Exploring the interface between a nanobody and BolA

The target was BolA, a small bacterial protein associated with cell shape and division.

Target sequence: MNPAADNPRMARIQAMLTQALAPTRLELVDDSHRHAGHAGARQGGHFTLRIAAPGFAGKRPLECHRMIYAALGELMQTDIHALSIDLLPDAAVDLE

Starting nanobody (VHH) sequence: QLQLVESGGGLVQAGGSLRLSCTASGFSFLMGWFRQGPGKEREFVASILWDDDNTYYADSVKGRFTISRDNAKNTLYLQMNSLKSEDTAVYYCAAISLDRRVFSRDADGYDYWGKGTRVTVSS

The two are predicted to dock like this:
Amino acid sequence: MNPAADNPRMARIQAMLTQALAPTRLELVDDSHRHAGHAGARQGGHFTLRIAAPGFAGKRPLECHRMIYAALGELMQTDIHALSIDLLPDAAVDLE
Amino acid sequence: QLQLVESGGGLVQAGGSLRLSCTASGFSFLMGWFRQGPGKEREFVASILWDDDNTYYADSVKGRFTISRDNAKNTLYLQMNSLKSEDTAVYYCAAISLDRRVFSRDADGYDYWGKGTRVTVSS
Repeated sequence: MNPAADNPRMARIQAMLTQALAPTRLELVDDSHRHAGHAGARQGGHFTLRIAAPGFAGKRPLECHRMIYAALGELMQTDIHALSIDLLPDAAVDLE
Repeated sequence: QLQLVESGGGLVQAGGSLRLSCTASGFSFLMGWFRQGPGKEREFVASILWDDDNTYYADSVKGRFTISRDNAKNTLYLQMNSLKSEDTAVYYCAAISLDRRVFSRDADGYDYWGKGTRVTVSS
């Protein structure tokens, strides 16, 4: 029951994020079917991304978003029609 | 509430150029241009993220249109070159607020809209 394993678009997104950001948490949901009737669903997917990565430490949220868009690169042109991002806390951060 | 005001529309001959402007009352996460031609649904034209480095274009305008923004003036631009009669439409400026931080190419995903500026391309 892992929709990402059966969805090539989700697999490409996960691979690009893993390769570029080495996330400590990565959760990707395909919301495309919740938007039935939207023309965008035929041209690309609607995704919700929840992510934590070491490179986000000490950065403002907009800078973290910039890093994510840079990592996704051309997928933002081809596979991703809409993207909602939740930045997660890094579980390993609880040190002085 | 973010307010958007377009300007720069008009009549132009095919092959010509036109520059649209959209002045916003504040900073936004994603700004874009949509257009609606006669008898058609509103369609995505181009968008630009807050950082001016990430731009996205509909296939029908790639290489002819350039989106840009001037964050100091809160102004969005669309430079339209090599215009075709098919580009005739009302052009709308749209924005997604900074607090949502959502990327979308769908009109339904945008929070704020201008009233539009008409572009007519004659042959």

The site on BolA combined a helical surface (P61, L62, H65, R66, Y69, M76 and Q77) with strand residues (H46 and A82 through I85) and loop residues (R42, I80 and H81). Residues are numbered sequentially along each chain, not by an antibody scheme. All structures and outcomes here were predicted by a model, and none was measured. Each trial made substitutions in the template, meaning the best nanobody design up to that point.

Trial 1 made the substitution D106S, at an aspartate that hydrogen bonded to target H46 and H81. The variant ranked lower than the template. Serine only grazed the two histidines, probably because it is shorter and lacks the carboxylate that accepts their hydrogen bonds so well. New contacts formed by neighboring binder residues did not compensate.

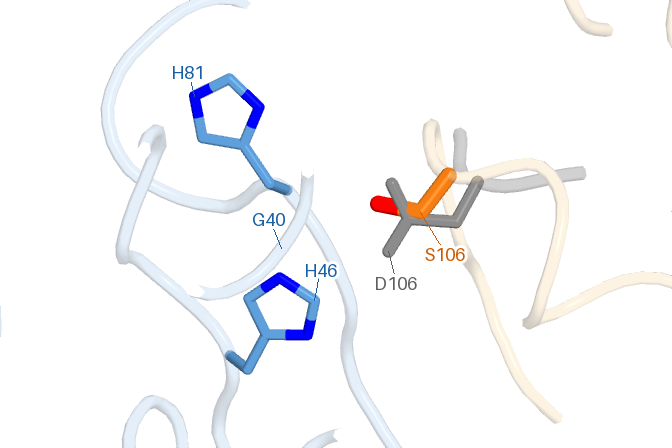
D106S beside target G40, H46 and H81, with the old side chain in gray, the new one in orange and target residues in blue. Dashes in these pictures mark polar contacts in a single prediction; only those that persist from model to model count as bonds in the text.

Trial 2, S104G, changed a serine that only brushed target H81 and A82. It was predicted to be severely damaging, and the nanobody could no longer be placed reliably. Such faint contacts do not explain the loss, although glycine may have made the binding loop too flexible.

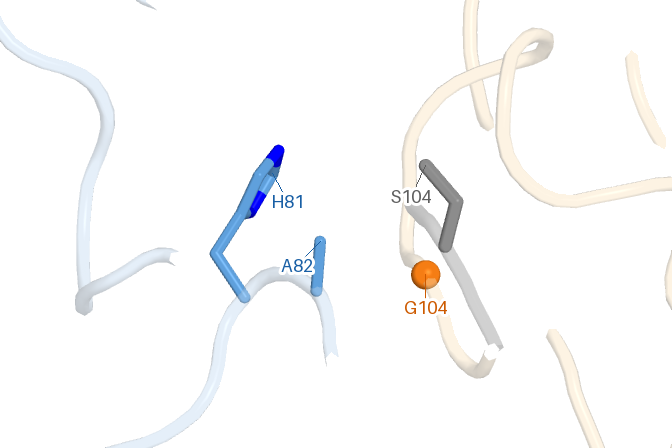
S104G shown with target H81 and A82.

Trial 3 introduced W50I where the tryptophan lay across target L62, H65, R66 and Y69. This design scored below the template. Isoleucine reached only L62, and the salt bridge from binder D53 to target R66 disappeared. A compact hydrophobic side chain apparently could not cover the helix as the broad indole ring had.

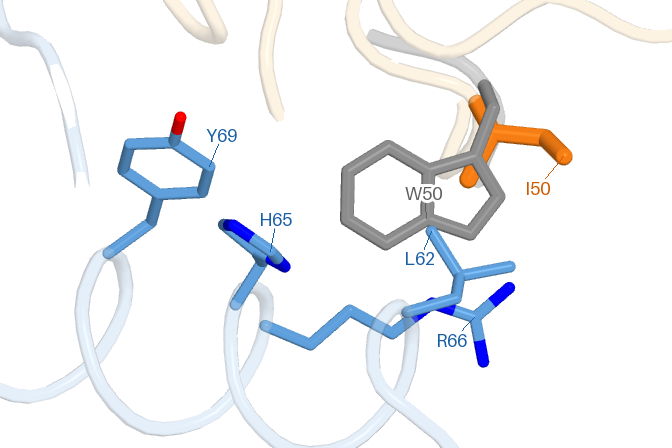
W50I shown with target L62, H65, R66 and Y69.

Trial 4 replaced the same helix-covering tryptophan through W50S, which was predicted to diminish binding. Serine made no lasting contact, binder F29 lost target H65, and the D53 salt bridge again broke. Together with trial 3, this suggested that the size and shape of the ring mattered.

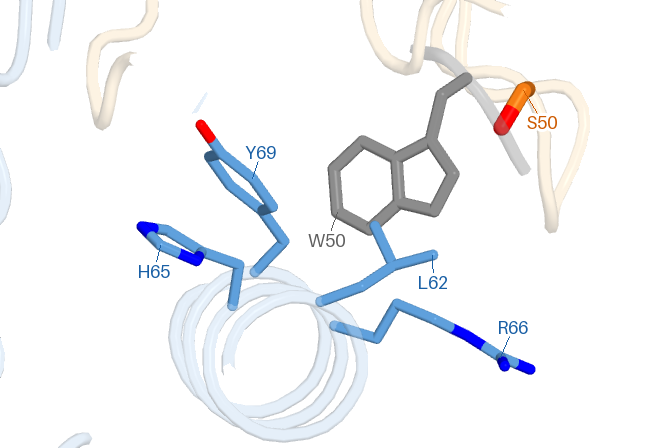
W50S shown with target L62, H65, R66 and Y69.

Trial 5 combined F29Y, L49V and S104W. F29 had rested against target L62, H65 and Y69, L49 against Y69, and S104 lightly against H81 and A82. The combination ranked far lower and gave no dependable binding arrangement. An added hydroxyl, a shortened side chain and a bulky ring could each have disturbed the fit, so none could be singled out.

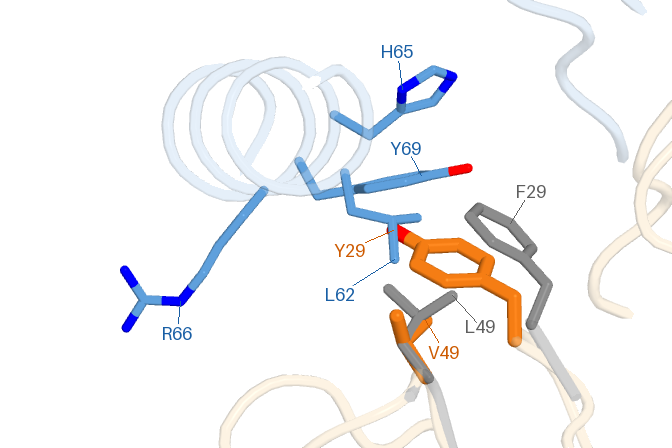
F29Y and L49V near target L62, H65, R66 and Y69, with the variant laid onto the earlier design's pose.

Trial 6 brought together D51E, D53S and Y56W. Both aspartates had formed salt bridges with target R66, while Y56 lay against target M76 and Q77. The set was predicted to be damaging. E51 kept its salt bridge but not its packing, and S53 fell out of contact. W56 retained the tyrosine's partners and added a hydrogen bond to the M76 backbone, and binder R101 gained a backbone bond to target I85. A looser hold on R66 may have outweighed these gains.

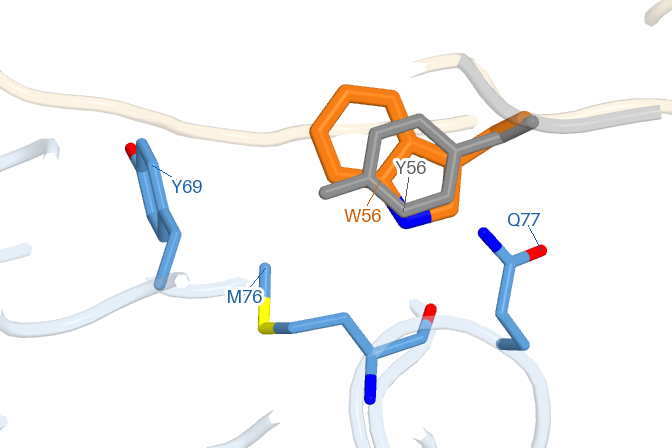
Y56W shown with target Y69, M76 and Q77.

Trial 7 made W50Y, D106N and D108S. W50 had covered target L62, H65, R66 and Y69, D106 had hydrogen bonded to target H46 and H81, and D108 had just reached target H38. The variant scored far below the template, and its position on BolA was uncertain. Positions 50 and 106 had each been sensitive alone, so both were plausible contributors.

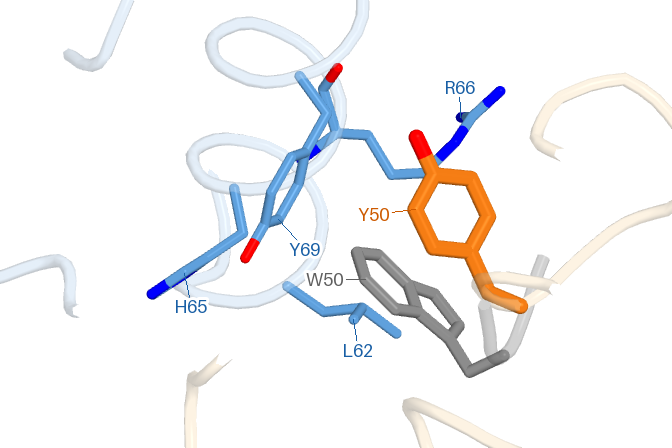
W50Y shown with target L62, H65, R66 and Y69.

In trial 8, L49Y replaced a leucine that sat against target Y69. It was predicted to diminish binding sharply. No trustworthy complex emerged to inspect, but a rigid ring may have been too large for the space beside Y69.

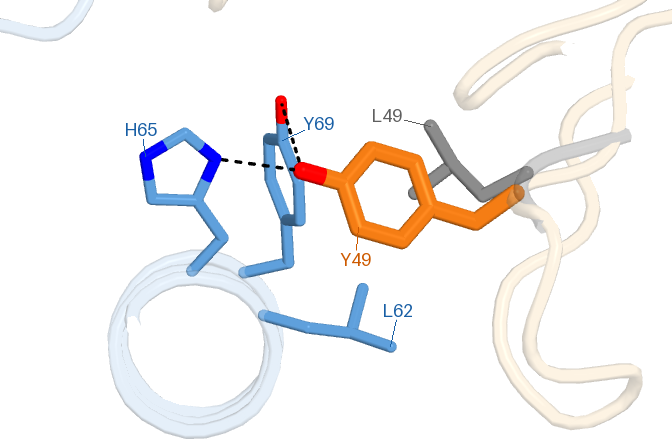
L49Y shown with target L62, H65 and Y69.

Trial 9 tested D51Y at the aspartate that both touched target R66 and paired with its charge. The design ranked lower. Tyrosine still lay against R66, but neither it nor binder D53 formed a salt bridge, and binder W50 lost target H65 and R66. The ring probably displaced its neighbor as well as removing a useful charge.

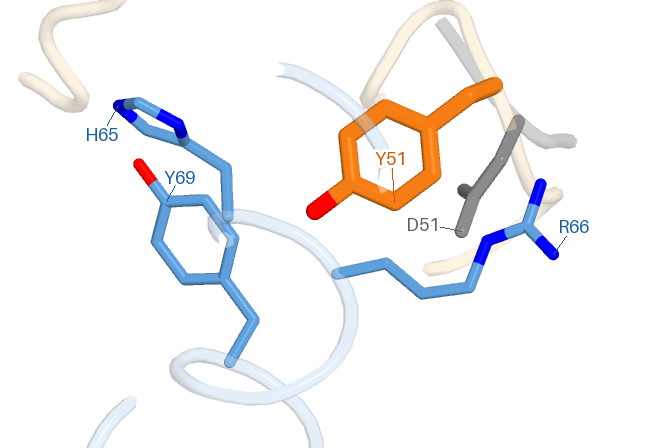
D51Y shown with target H65, R66 and Y69.

Trial 10 made F103Y. The phenylalanine had nestled among target Y69, M76 and H81, with its backbone hydrogen bonded to that of L83. The substitution was predicted to be advantageous, and this variant replaced the starting design as the template. Tyrosine preserved those contacts and added target A82, while binder R105 traded its hydrogen bonds to the backbone of target M76 and Q77 for one to the Q77 side chain. The longer aromatic side chain may have filled the site more fully.

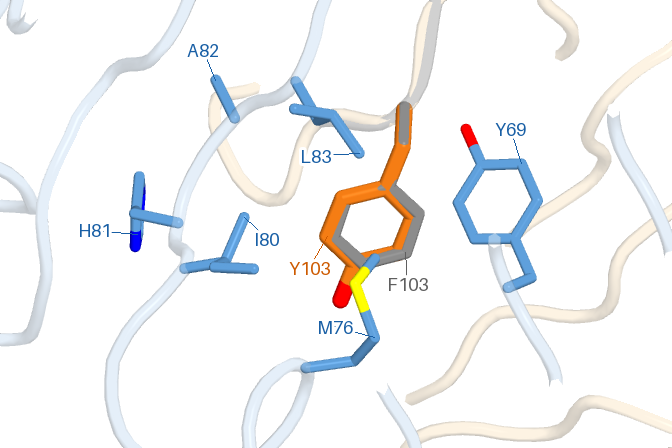
F103Y shown with target Y69, M76, I80, H81, A82 and L83.

Trial 11, D51L, returned to the aspartate paired with target R66. It scored far below the template. Leucine met target L62 instead, while binder W50 and L98 both lost that residue and W50 also lost R66. Binder D52 came to rest against R66. As with tyrosine, a larger uncharged side chain here seemed to give up the charge pairing and unsettle W50.

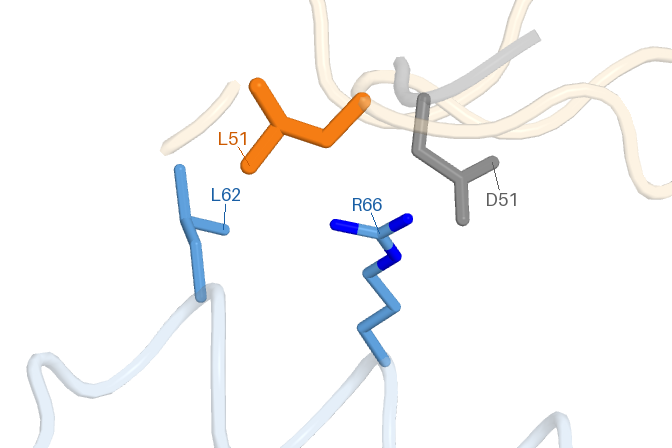
D51L shown with target L62 and R66.

Trial 12 introduced R101Y, at an arginine that leaned on target L62 and H65 in this template. It was predicted to boost binding and was carried forward. Tyrosine kept both contacts, extended to target P61 and made a hydrogen bond from its backbone to target Y69. Binder V102 also gained target S84, although the D51 salt bridge and some packing on L62 were lost. An aromatic ring probably suited this largely nonpolar patch better than a flexible, charged chain.

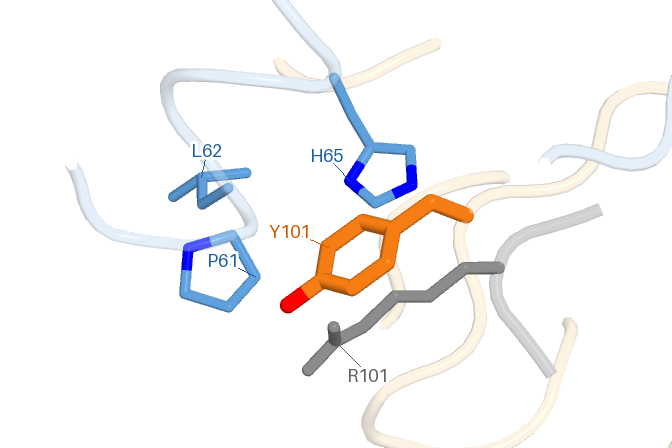
R101Y shown with target P61, L62 and H65.

Trial 13 combined Y101I, V102T and Y103F. Y101 had covered target P61, L62 and H65, V102 had touched S84, and Y103 had sat among Y69, M76 and H81. The result ranked far lower. I101 lost P61, T102 made only glancing contacts, and neither I101 nor F103 kept a backbone hydrogen bond to target Y69. Because F103 remained well packed, losing the ring at 101 was a plausible cause, though this trial did not isolate it.

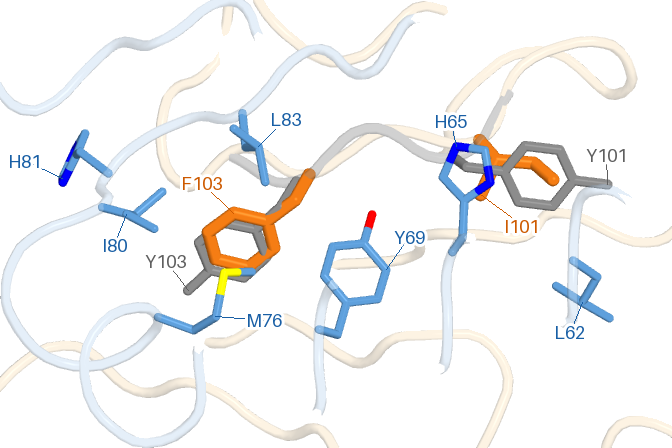
Y103F and Y101I shown with target L62, H65, Y69, M76, I80, H81 and L83.

Trial 14 combined L98G, V102T and Y103F. L98 had no persistent contact in this template, while V102 touched target S84 and Y103 lay among target Y69, M76 and H81. This design scored above the template and took its place. G98 stayed clear of the target, T102 and F103 kept their predecessors' contacts, and binder D51 regained its salt bridge with target R66. Glycine may have let the loop settle differently, but no single substitution could be credited. The contrast with trial 13 showed that T102 and F103 were at least tolerated alongside G98 and Y101.

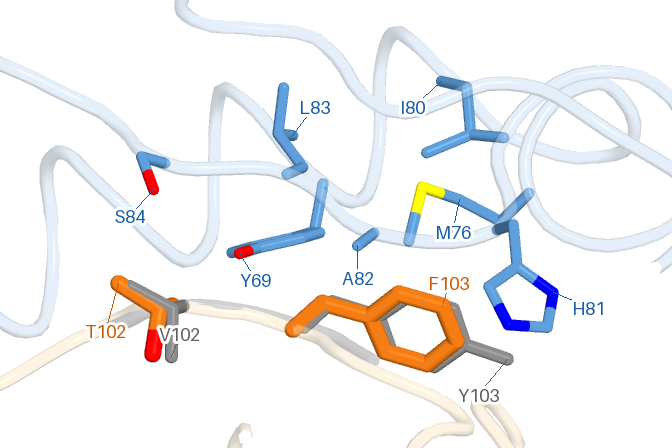
Y103F and V102T shown with target Y69, M76, I80, H81, A82, L83 and S84.

Trial 15 made Y101S, at the tyrosine spanning target P61, L62 and H65. It was predicted to be strongly damaging. Serine hydrogen bonded to H65 and, backbone to backbone, to target I85, but it lost P61, L62 and the bond to Y69. The binder's D51 salt bridge also broke. The new hydrogen bonds apparently could not replace the surface that the ring had covered.

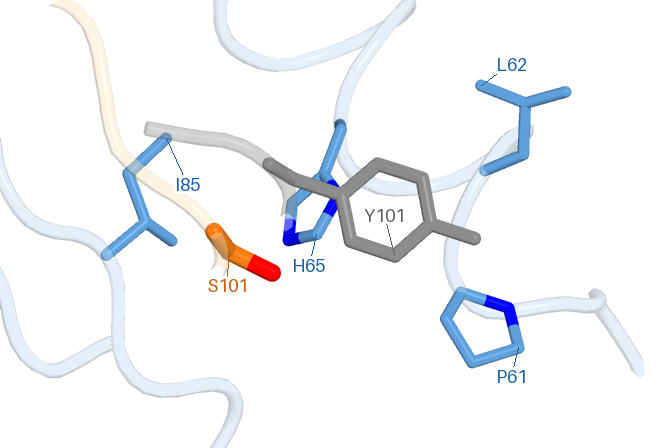
Y101S shown with target P61, L62, H65 and I85.

Trial 16, Y101P, changed the same tyrosine, with its ring on target P61, L62 and H65 and its backbone bonded to Y69. The variant ranked far lower. Proline retained L62 and H65 but missed P61, and target Y69 lost its links to binder positions 29 and 101 and to the backbone of 103. Proline restricts the backbone and cannot donate a hydrogen bond, but the simplest explanation, shared with serine and isoleucine, was the missing aromatic ring.

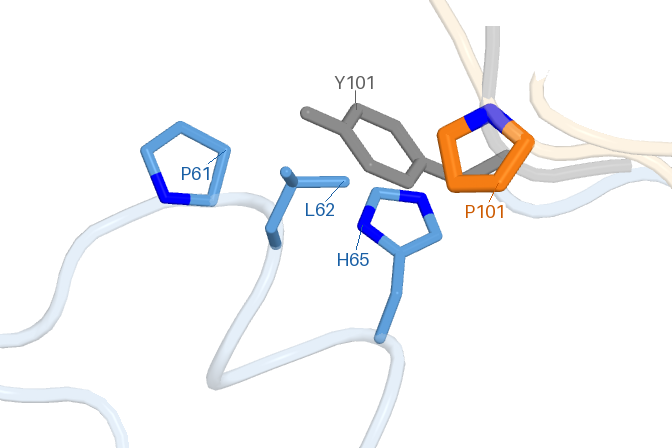
Y101P shown with target P61, L62 and H65.

The best design overall came from trial 14. It carried L98G, R101Y and V102T, with position 103 back at its original phenylalanine. It ranked far higher than the starting design, and its interface was predicted with confidence.

Final sequence: QLQLVESGGGLVQAGGSLRLSCTASGFSFLMGWFRQGPGKEREFVASILWDDDNTYYADSVKGRFTISRDNAKNTLYLQMNSLKSEDTAVYYCAAISGDRYTFSRDADGYDYWGKGTRVTVSS

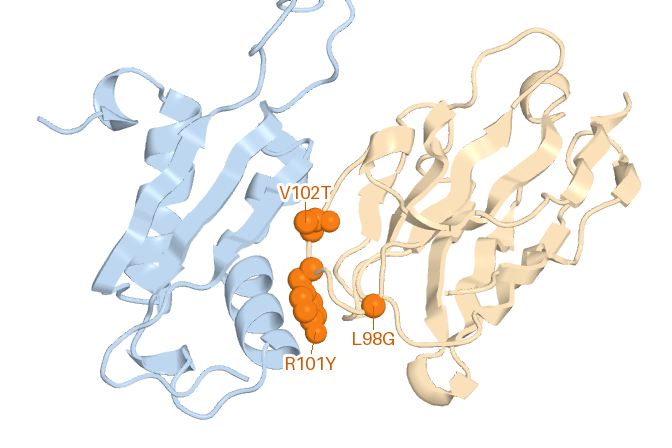
The final complex, with BolA in pale blue, the nanobody in pale orange and the side chains that differ from the start as orange spheres.

The predictions favored a binder that spread aromatic rings over BolA's helical surface: Y101 on target P61, L62 and H65, W50 on target L62 and R66, and phenylalanine or tyrosine at 103 among target Y69, M76 and H81, its backbone paired with L83. Binder F29, L49 and Y56 supplied further packing, and R105 made a backbone bond to target H81. Beside this core, the predictions favored aspartate at 51 for target R66 and at 106 for target H81. They argued against smaller side chains at binder positions 50 and 101, bulky uncharged ones at 51, tyrosine at 49, serine at 106, and glycine at 104, a position that mattered despite scarcely meeting the target.